Target, the enamine deaminase RidA from Pseudorhodoplanes: MSDIKVEVLRSNAVLPANLPFPDGVRINDLVILSGQIGVKPGTLTLVEGGIEAEARQTFENLRLTLEAHGMTLTDIVRAQIMLADMSEWQRFNAVYLEFFPDAAPARSAFGANGLALGARVEIEVFAVRR

Starting nanobody: QVQLVESGGGLVQAGGSLRLSCAASGFIYRIDAMYWYRQAPGKEREWVAAILLNYPVTEYADSVKGRFTISRDNAKNTVYLQMNSLKPEDTAVYYCYVRSNRPYWGQGTQVTVSA

Co-folded model of the target and the binder:
């Protein structure tokens, strides 16, 4: 009767091809993106400037990835924030509010004992396409 | 303690080749990639190449594509930069770089390419 449709999402919007994870997966109208970090699009190099610069680039990379799959940042319904150093939370949160001024996405945040490529922040998002 | 040790620099004629090595040791935190940078006299340090340590992914600056090859030996925790068809403009101090919990730089190895 009803089927759950799962689609693996891939593009070249941010990261090089052949990494062992896709941009994300779509389950019907729900999209789960792989965590993103503040690399310059098309490279493995994190932007300079510390947590604020990396956070801005991470949100831009999320935007590029979502746009490659027909969505925008306003489709995000949940954000999971991973910081390498929780003392940087307030500086991160100031940038977050530039991108989500209405604070609409459900959110969690926590510290990690290290992030991919030595990033200061990594963000996993859920989005819903309508 | 954390160490990045470069070796393999030297004097070479234009058109020649050199192979640089960077051995990493003492890291407690995960390292996912190793990088080569270079700095010519009077210039800013510039990125040259990158390699992921767990996947066959490499990236190169446009100025060295097709001439330089980055590779790794996981058993020795060592990364190499094979530099072919060297030009005088490749003359620089070459640095190994890693980001784990913070940035780490090696001491550098001099490469001099004579005309």

The site is mostly loops: target residues 16–20, 42–48 and 113–120, plus Glu54 on a helix. Numbering is sequential along each chain, not an antibody scheme, and all edits are to the nanobody. Every structure and outcome here is computed, with no experiment behind it.

## Trial 1: Position 56

Problem: Pro56 in CDR2 grazes target Asn18. What does Pro56→Lys do?

Solution: The variant ranks lower and cannot be placed reliably. Proline's rigidity may help shape the loop.

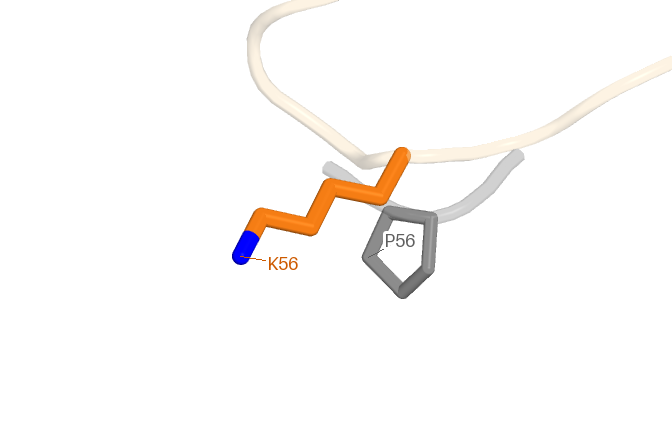
Pro56→Lys overlaid on the earlier pose, with old side chains gray, new ones orange and target residues blue (none close enough here). In every panel, a dashed line is a polar contact in that particular model; some don't hold up in repeat predictions, and the text doesn't count them.

## Trial 2: Positions 35 and 99

Problem: Tyr35 in CDR1 packs against target Leu44 and hydrogen-bonds to its backbone. Arg99 in CDR3 contacts target Leu46, hydrogen-bonds to the Gly118 backbone and forms a salt bridge with Glu54. How does Tyr35→Gly/Arg99→Glu fare?

Solution: The modelled interface deteriorates, leaving no dependable pose. Glutamate may repel target Glu54, though glycine could contribute.

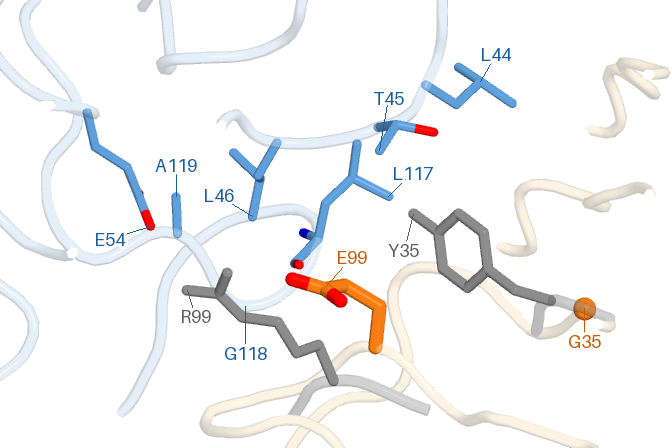
Tyr35→Gly/Arg99→Glu overlaid on the earlier pose, near target Leu44, Leu46 and Glu54.

## Trial 3: Position 29

Problem: Tyr29 in CDR1 only brushes target Asn113. What about Tyr29→Gln?

Solution: It ranks higher and becomes the current lead. Gln29 makes no lasting target contact, so the contacts leave the gain unexplained.

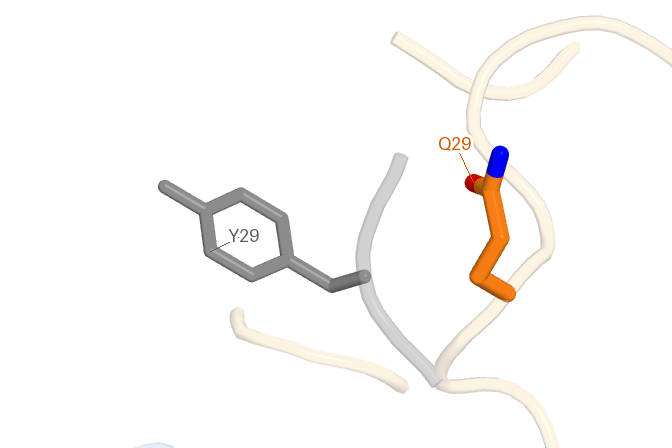
Tyr29→Gln, with the old binder overlaid on the new pose and no target residue nearby.

## Trial 4: Position 52

Problem: Leu52 in CDR2 rests against target Leu44. How does Leu52→Phe compare?

Solution: The edit is computed to be strongly unfavorable, and the pose becomes uncertain. Both side chains are hydrophobic, but a rigid ring probably fits less well than branched leucine.

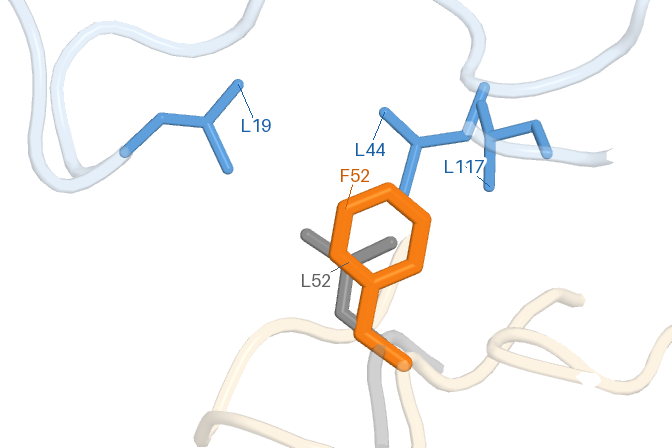
Leu52→Phe beside target Leu19, Leu44 and Leu117.

## Trial 5: Positions 32 and 99

Problem: Asp32 in CDR1 packs against target Leu117 and hydrogen-bonds to its backbone, while Arg99 pairs with target Glu54. What follows from Asp32→Glu/Arg99→Ala?

Solution: The pair ranks far lower, without a trustworthy pose. Alanine cannot form the salt bridge, and glutamate may overshoot the backbone; their effects are inseparable here.

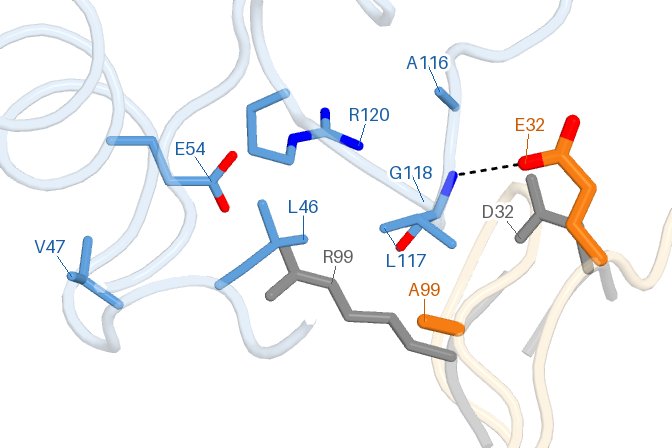
Asp32→Glu/Arg99→Ala near target Glu54, Leu117 and Gly118.

## Trial 6: Positions 35 and 50

Problem: Tyr35 and CDR2's Ala50 both lean on target Leu44. What happens with Tyr35→Glu/Ala50→Phe?

Solution: The modelled interface deteriorates sharply, and no clear pose emerges. Charge beside a leucine, added bulk, or both could be responsible.

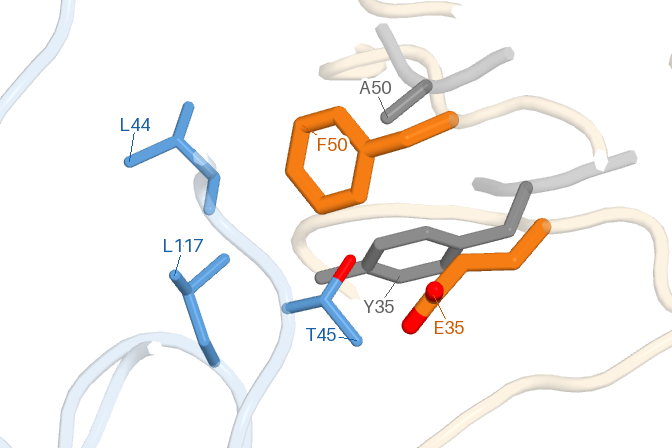
Tyr35→Glu/Ala50→Phe beside target Leu44 and Thr45.

## Trial 7: Positions 57 and 99

Problem: Val57 in CDR2 contacts target Leu19, and Arg99 lies against target Leu46 and Gly118. How does Val57→Pro/Arg99→Ser do?

Solution: It ranks far below the current lead, its placement uncertain. Serine lacks arginine's reach and charge, and proline may also distort CDR2.

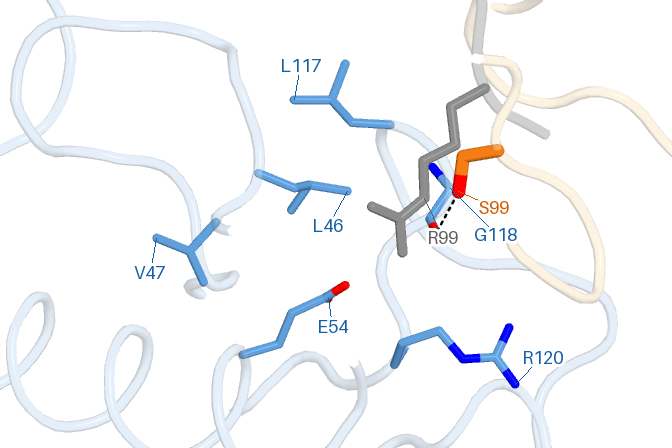
Arg99→Ser near target Leu46, Glu54 and Gly118.

## Trial 8: Positions 35 and 50

Problem: Tyr35 hydrogen-bonds to the backbone of target Leu44, which Ala50 also touches. What does Tyr35→His/Ala50→Leu bring?

Solution: The pair is computed to be unfavorable. Leu50 keeps the packing, but His35 only skims target Leu44 and Thr45, without the hydrogen bond. Either edit could carry the cost.

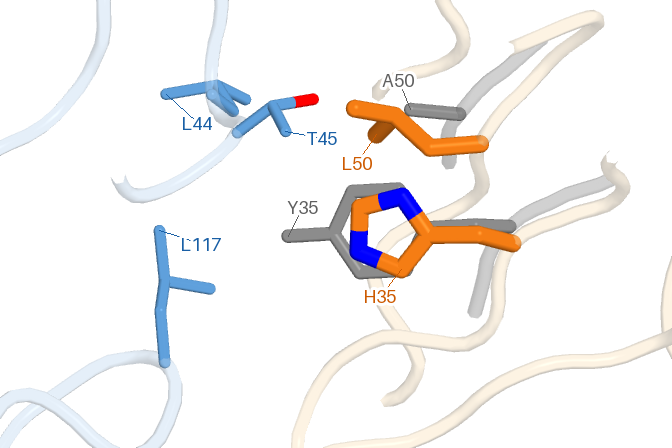
Tyr35→His/Ala50→Leu beside target Leu44 and Thr45.

## Trial 9: Position 50

Problem: Ala50 meets target Leu44 with just a methyl group. What does Ala50→Tyr change?

Solution: The design ranks lower. Tyr50 packs against target Leu44 and hydrogen-bonds to its backbone, but the nanobody's Glu59 loses its contact with that leucine. A larger side chain may crowd its neighbors, so an added bond need not pay off.

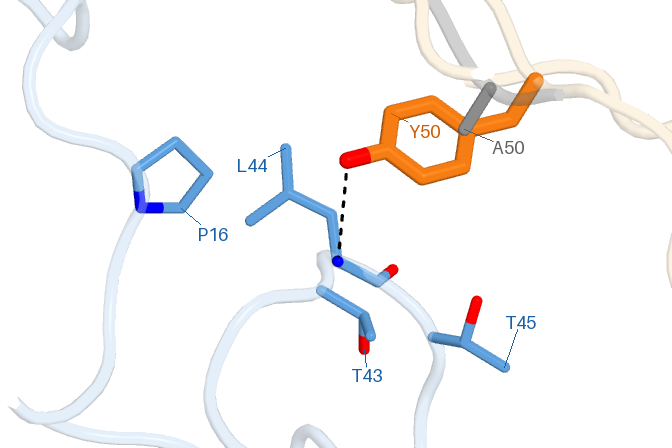
Ala50→Tyr near target Pro16, Thr43, Leu44 and Thr45.

## Trial 10: Position 33

Problem: Ala33 in CDR1 lightly touches target Leu117. How does Ala33→Leu fare?

Solution: The modelled interface deteriorates badly, with no reliable pose. A light contact evidently need not mean spare room.

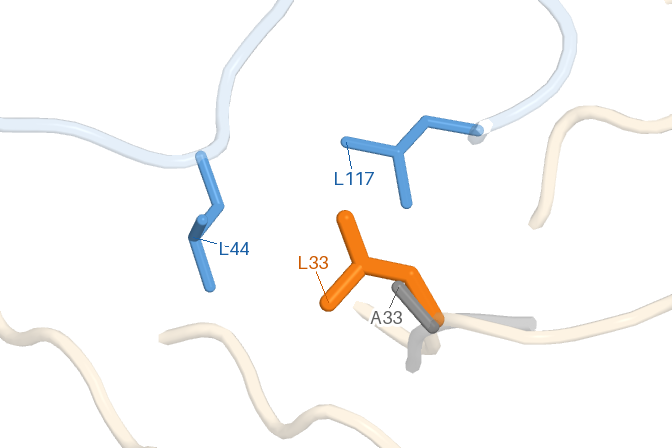
Ala33→Leu near target Leu44 and Leu117.

## Trial 11: Positions 32 and 35

Problem: Asp32 and Tyr35 hydrogen-bond to the target backbone at Leu117 and Leu44, respectively. What comes of Asp32→Ile/Tyr35→Ser?

Solution: The result ranks much lower and finds no convincing pose. Isoleucine's side chain cannot hydrogen-bond, a plausible cause, though serine's share is unknown.

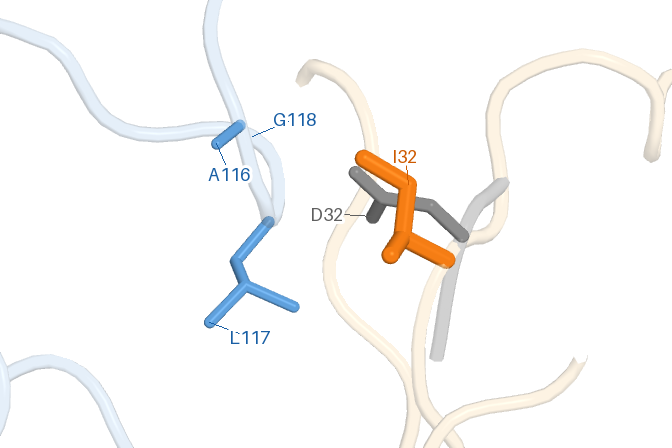
Asp32→Ile beside target Ala116, Leu117 and Gly118.

## Trial 12: Position 99

Problem: Arg99 offers a positive charge to target Glu54. What does Arg99→Asp do alone?

Solution: It is computed to be highly unfavorable, and the pose is unresolved. Short, acidic aspartate probably forfeits both the salt bridge and the packing.

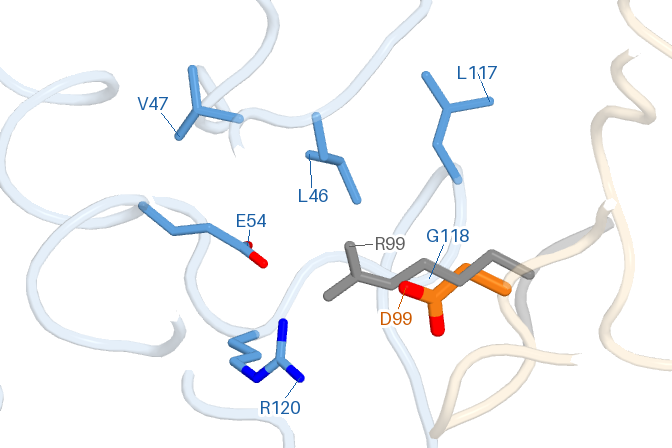
Arg99→Asp near target Leu46, Glu54 and Arg120.

## Trial 13: Position 99

Problem: Arg99 also packs against target Leu46 and Gly118. How does Arg99→Trp compare?

Solution: Tryptophan ranks far lower, with no credible placement. Bulk apparently cannot replace arginine's combination of flexible reach, hydrogen bonding and charge.

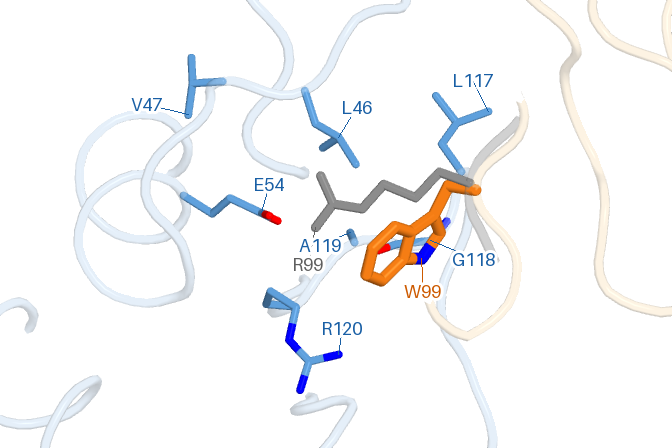
Arg99→Trp overlaid on the earlier pose, near target Leu46, Glu54 and Gly118.

## Trial 14: Positions 35 and 99

Problem: Tyr35 contacts target Leu44, and Arg99 target Leu46 and Glu54. What about Tyr35→Ser/Arg99→Trp?

Solution: Again the modelled interface deteriorates steeply, with the pose in doubt. Tryptophan did this alone, so we learn little about serine.

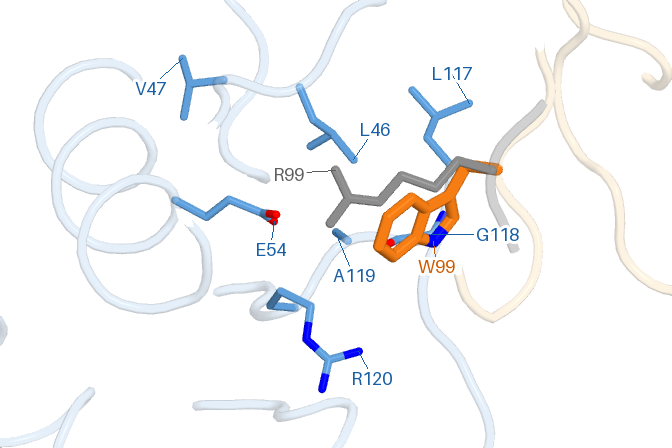
Arg99→Trp overlaid on the earlier pose, near target Leu46, Glu54 and Arg120.

## Trial 15: Position 32

Problem: Asp32 both touches and hydrogen-bonds to target Leu117. What is the effect of Asp32→Phe?

Solution: The edit ranks lower and yields no firm pose. This spot probably needs a polar partner for the backbone more than extra hydrophobic surface.

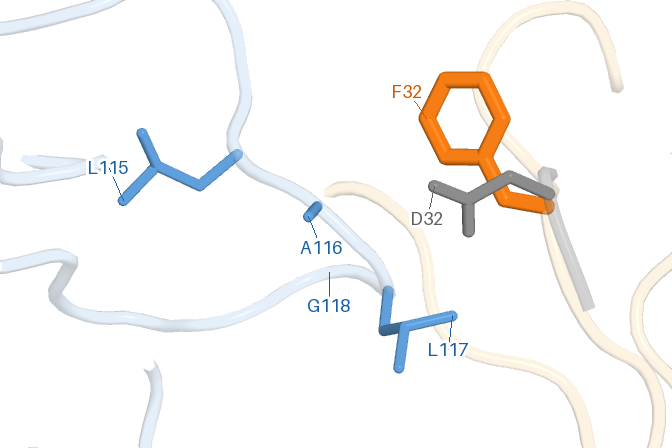
Asp32→Phe beside target Leu115, Ala116 and Leu117.

## Trial 16: Positions 35 and 101

Problem: Tyr35 packs and hydrogen-bonds at target Leu44, while Asn101 in CDR3 grazes target Arg120. How does Tyr35→Val/Asn101→Arg fare?

Solution: The modelled interface improves greatly, and both edits enter the current lead. Val35 merely brushes target Thr45, while Arg101 hydrogen-bonds to target Asn113 through both backbone and side chain. The nanobody's framework Trp47 gains packing and a hydrogen bond with target Thr45, and its Val57 now reaches target Pro16.

Valine may let the surfaces settle closer while arginine adds an anchor, but neither was tried alone. Tyr35's hydrogen bond is dispensable in this combination.

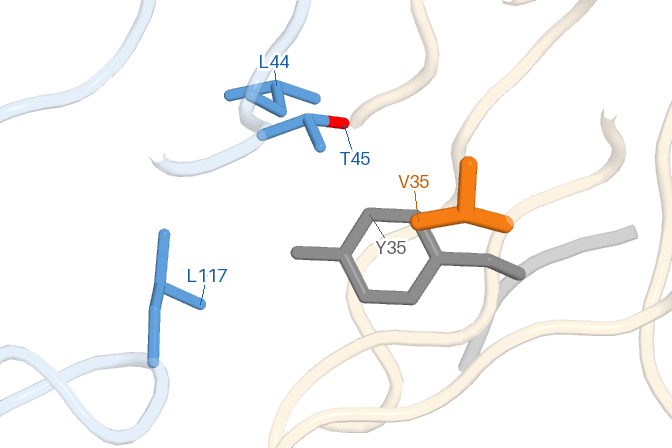
Tyr35→Val near target Leu44, Thr45 and Leu117.

## Trial 17: Positions 32 and 55

Problem: Asp32 hydrogen-bonds to target Leu117, and Tyr55 in CDR2 lies against target Pro20. What does Asp32→Ser/Tyr55→Asn do?

Solution: It ranks far lower and has no well-defined pose. Aromatic rings pack well on proline, so losing Tyr55 may hurt, as may losing Asp32's carboxylate.

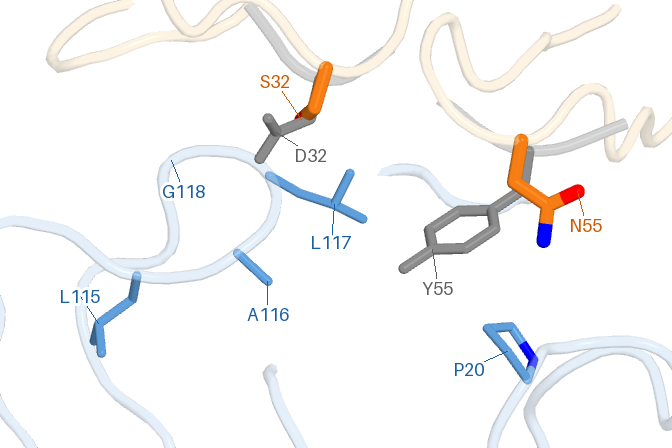
Asp32→Ser/Tyr55→Asn overlaid on the earlier pose, near target Pro20 and Leu117.

## Trial 18: Position 59

Problem: Glu59 in CDR2 lies against target Pro16, Gly42, Thr43 and Leu44. What happens with Glu59→Lys?

Solution: The swap is computed to be unfavorable. Lys59 loses target Thr43 but keeps the others. Glu59 had no salt bridge with the target, so fit may matter as much as charge.

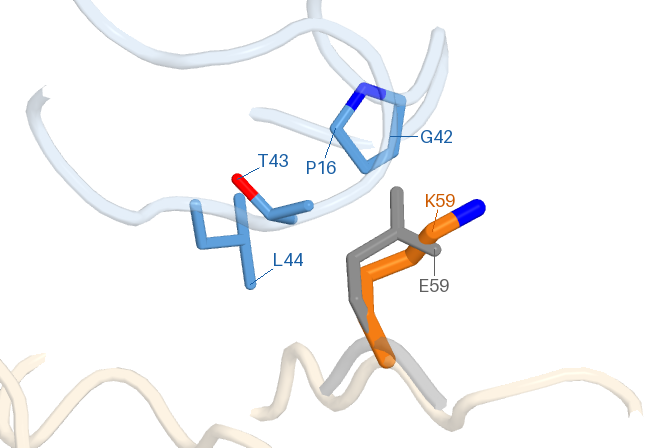
Glu59→Lys beside target Pro16, Gly42, Thr43 and Leu44.

## The resulting design

The best design comes from trial 16 and carries Tyr29→Gln/Tyr35→Val/Asn101→Arg. It ranks far above the start, and its predicted interface is moderately confident.

Final nanobody: QVQLVESGGGLVQAGGSLRLSCAASGFIQRIDAMVWYRQAPGKEREWVAAILLNYPVTEYADSVKGRFTISRDNAKNTVYLQMNSLKPEDTAVYYCYVRSRRPYWGQGTQVTVSA

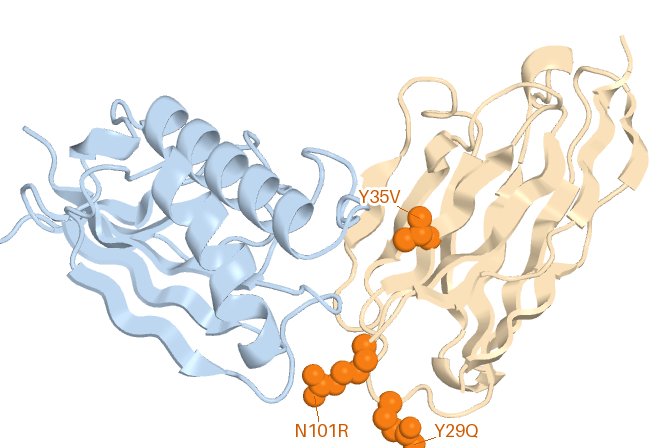
The final complex, with the target pale blue, the nanobody pale orange and the changed side chains as orange spheres.

## What this target wants

The predictions favor long, positive Arg99 reaching target Glu54 and Gly118, despite the like charge of target Arg120 nearby. They also favor polar partners for exposed backbone: Asp32 at target Leu117, and Arg101 at target Asn113, where the nanobody's Arg30 also hydrogen-bonds.

Around target Leu44, the preference is for snug packing from Leu52, Val57 and Glu59. The nanobody's Tyr55 covers target Pro20, and its Trp47 meets target Thr45. Val35 is favored together with Arg101, and glutamine outranks tyrosine at 29.

The predictions argue against replacing Arg99 or Asp32, adding bulk at nanobody positions 33, 50 or 52, and putting lysine at 56 or 59.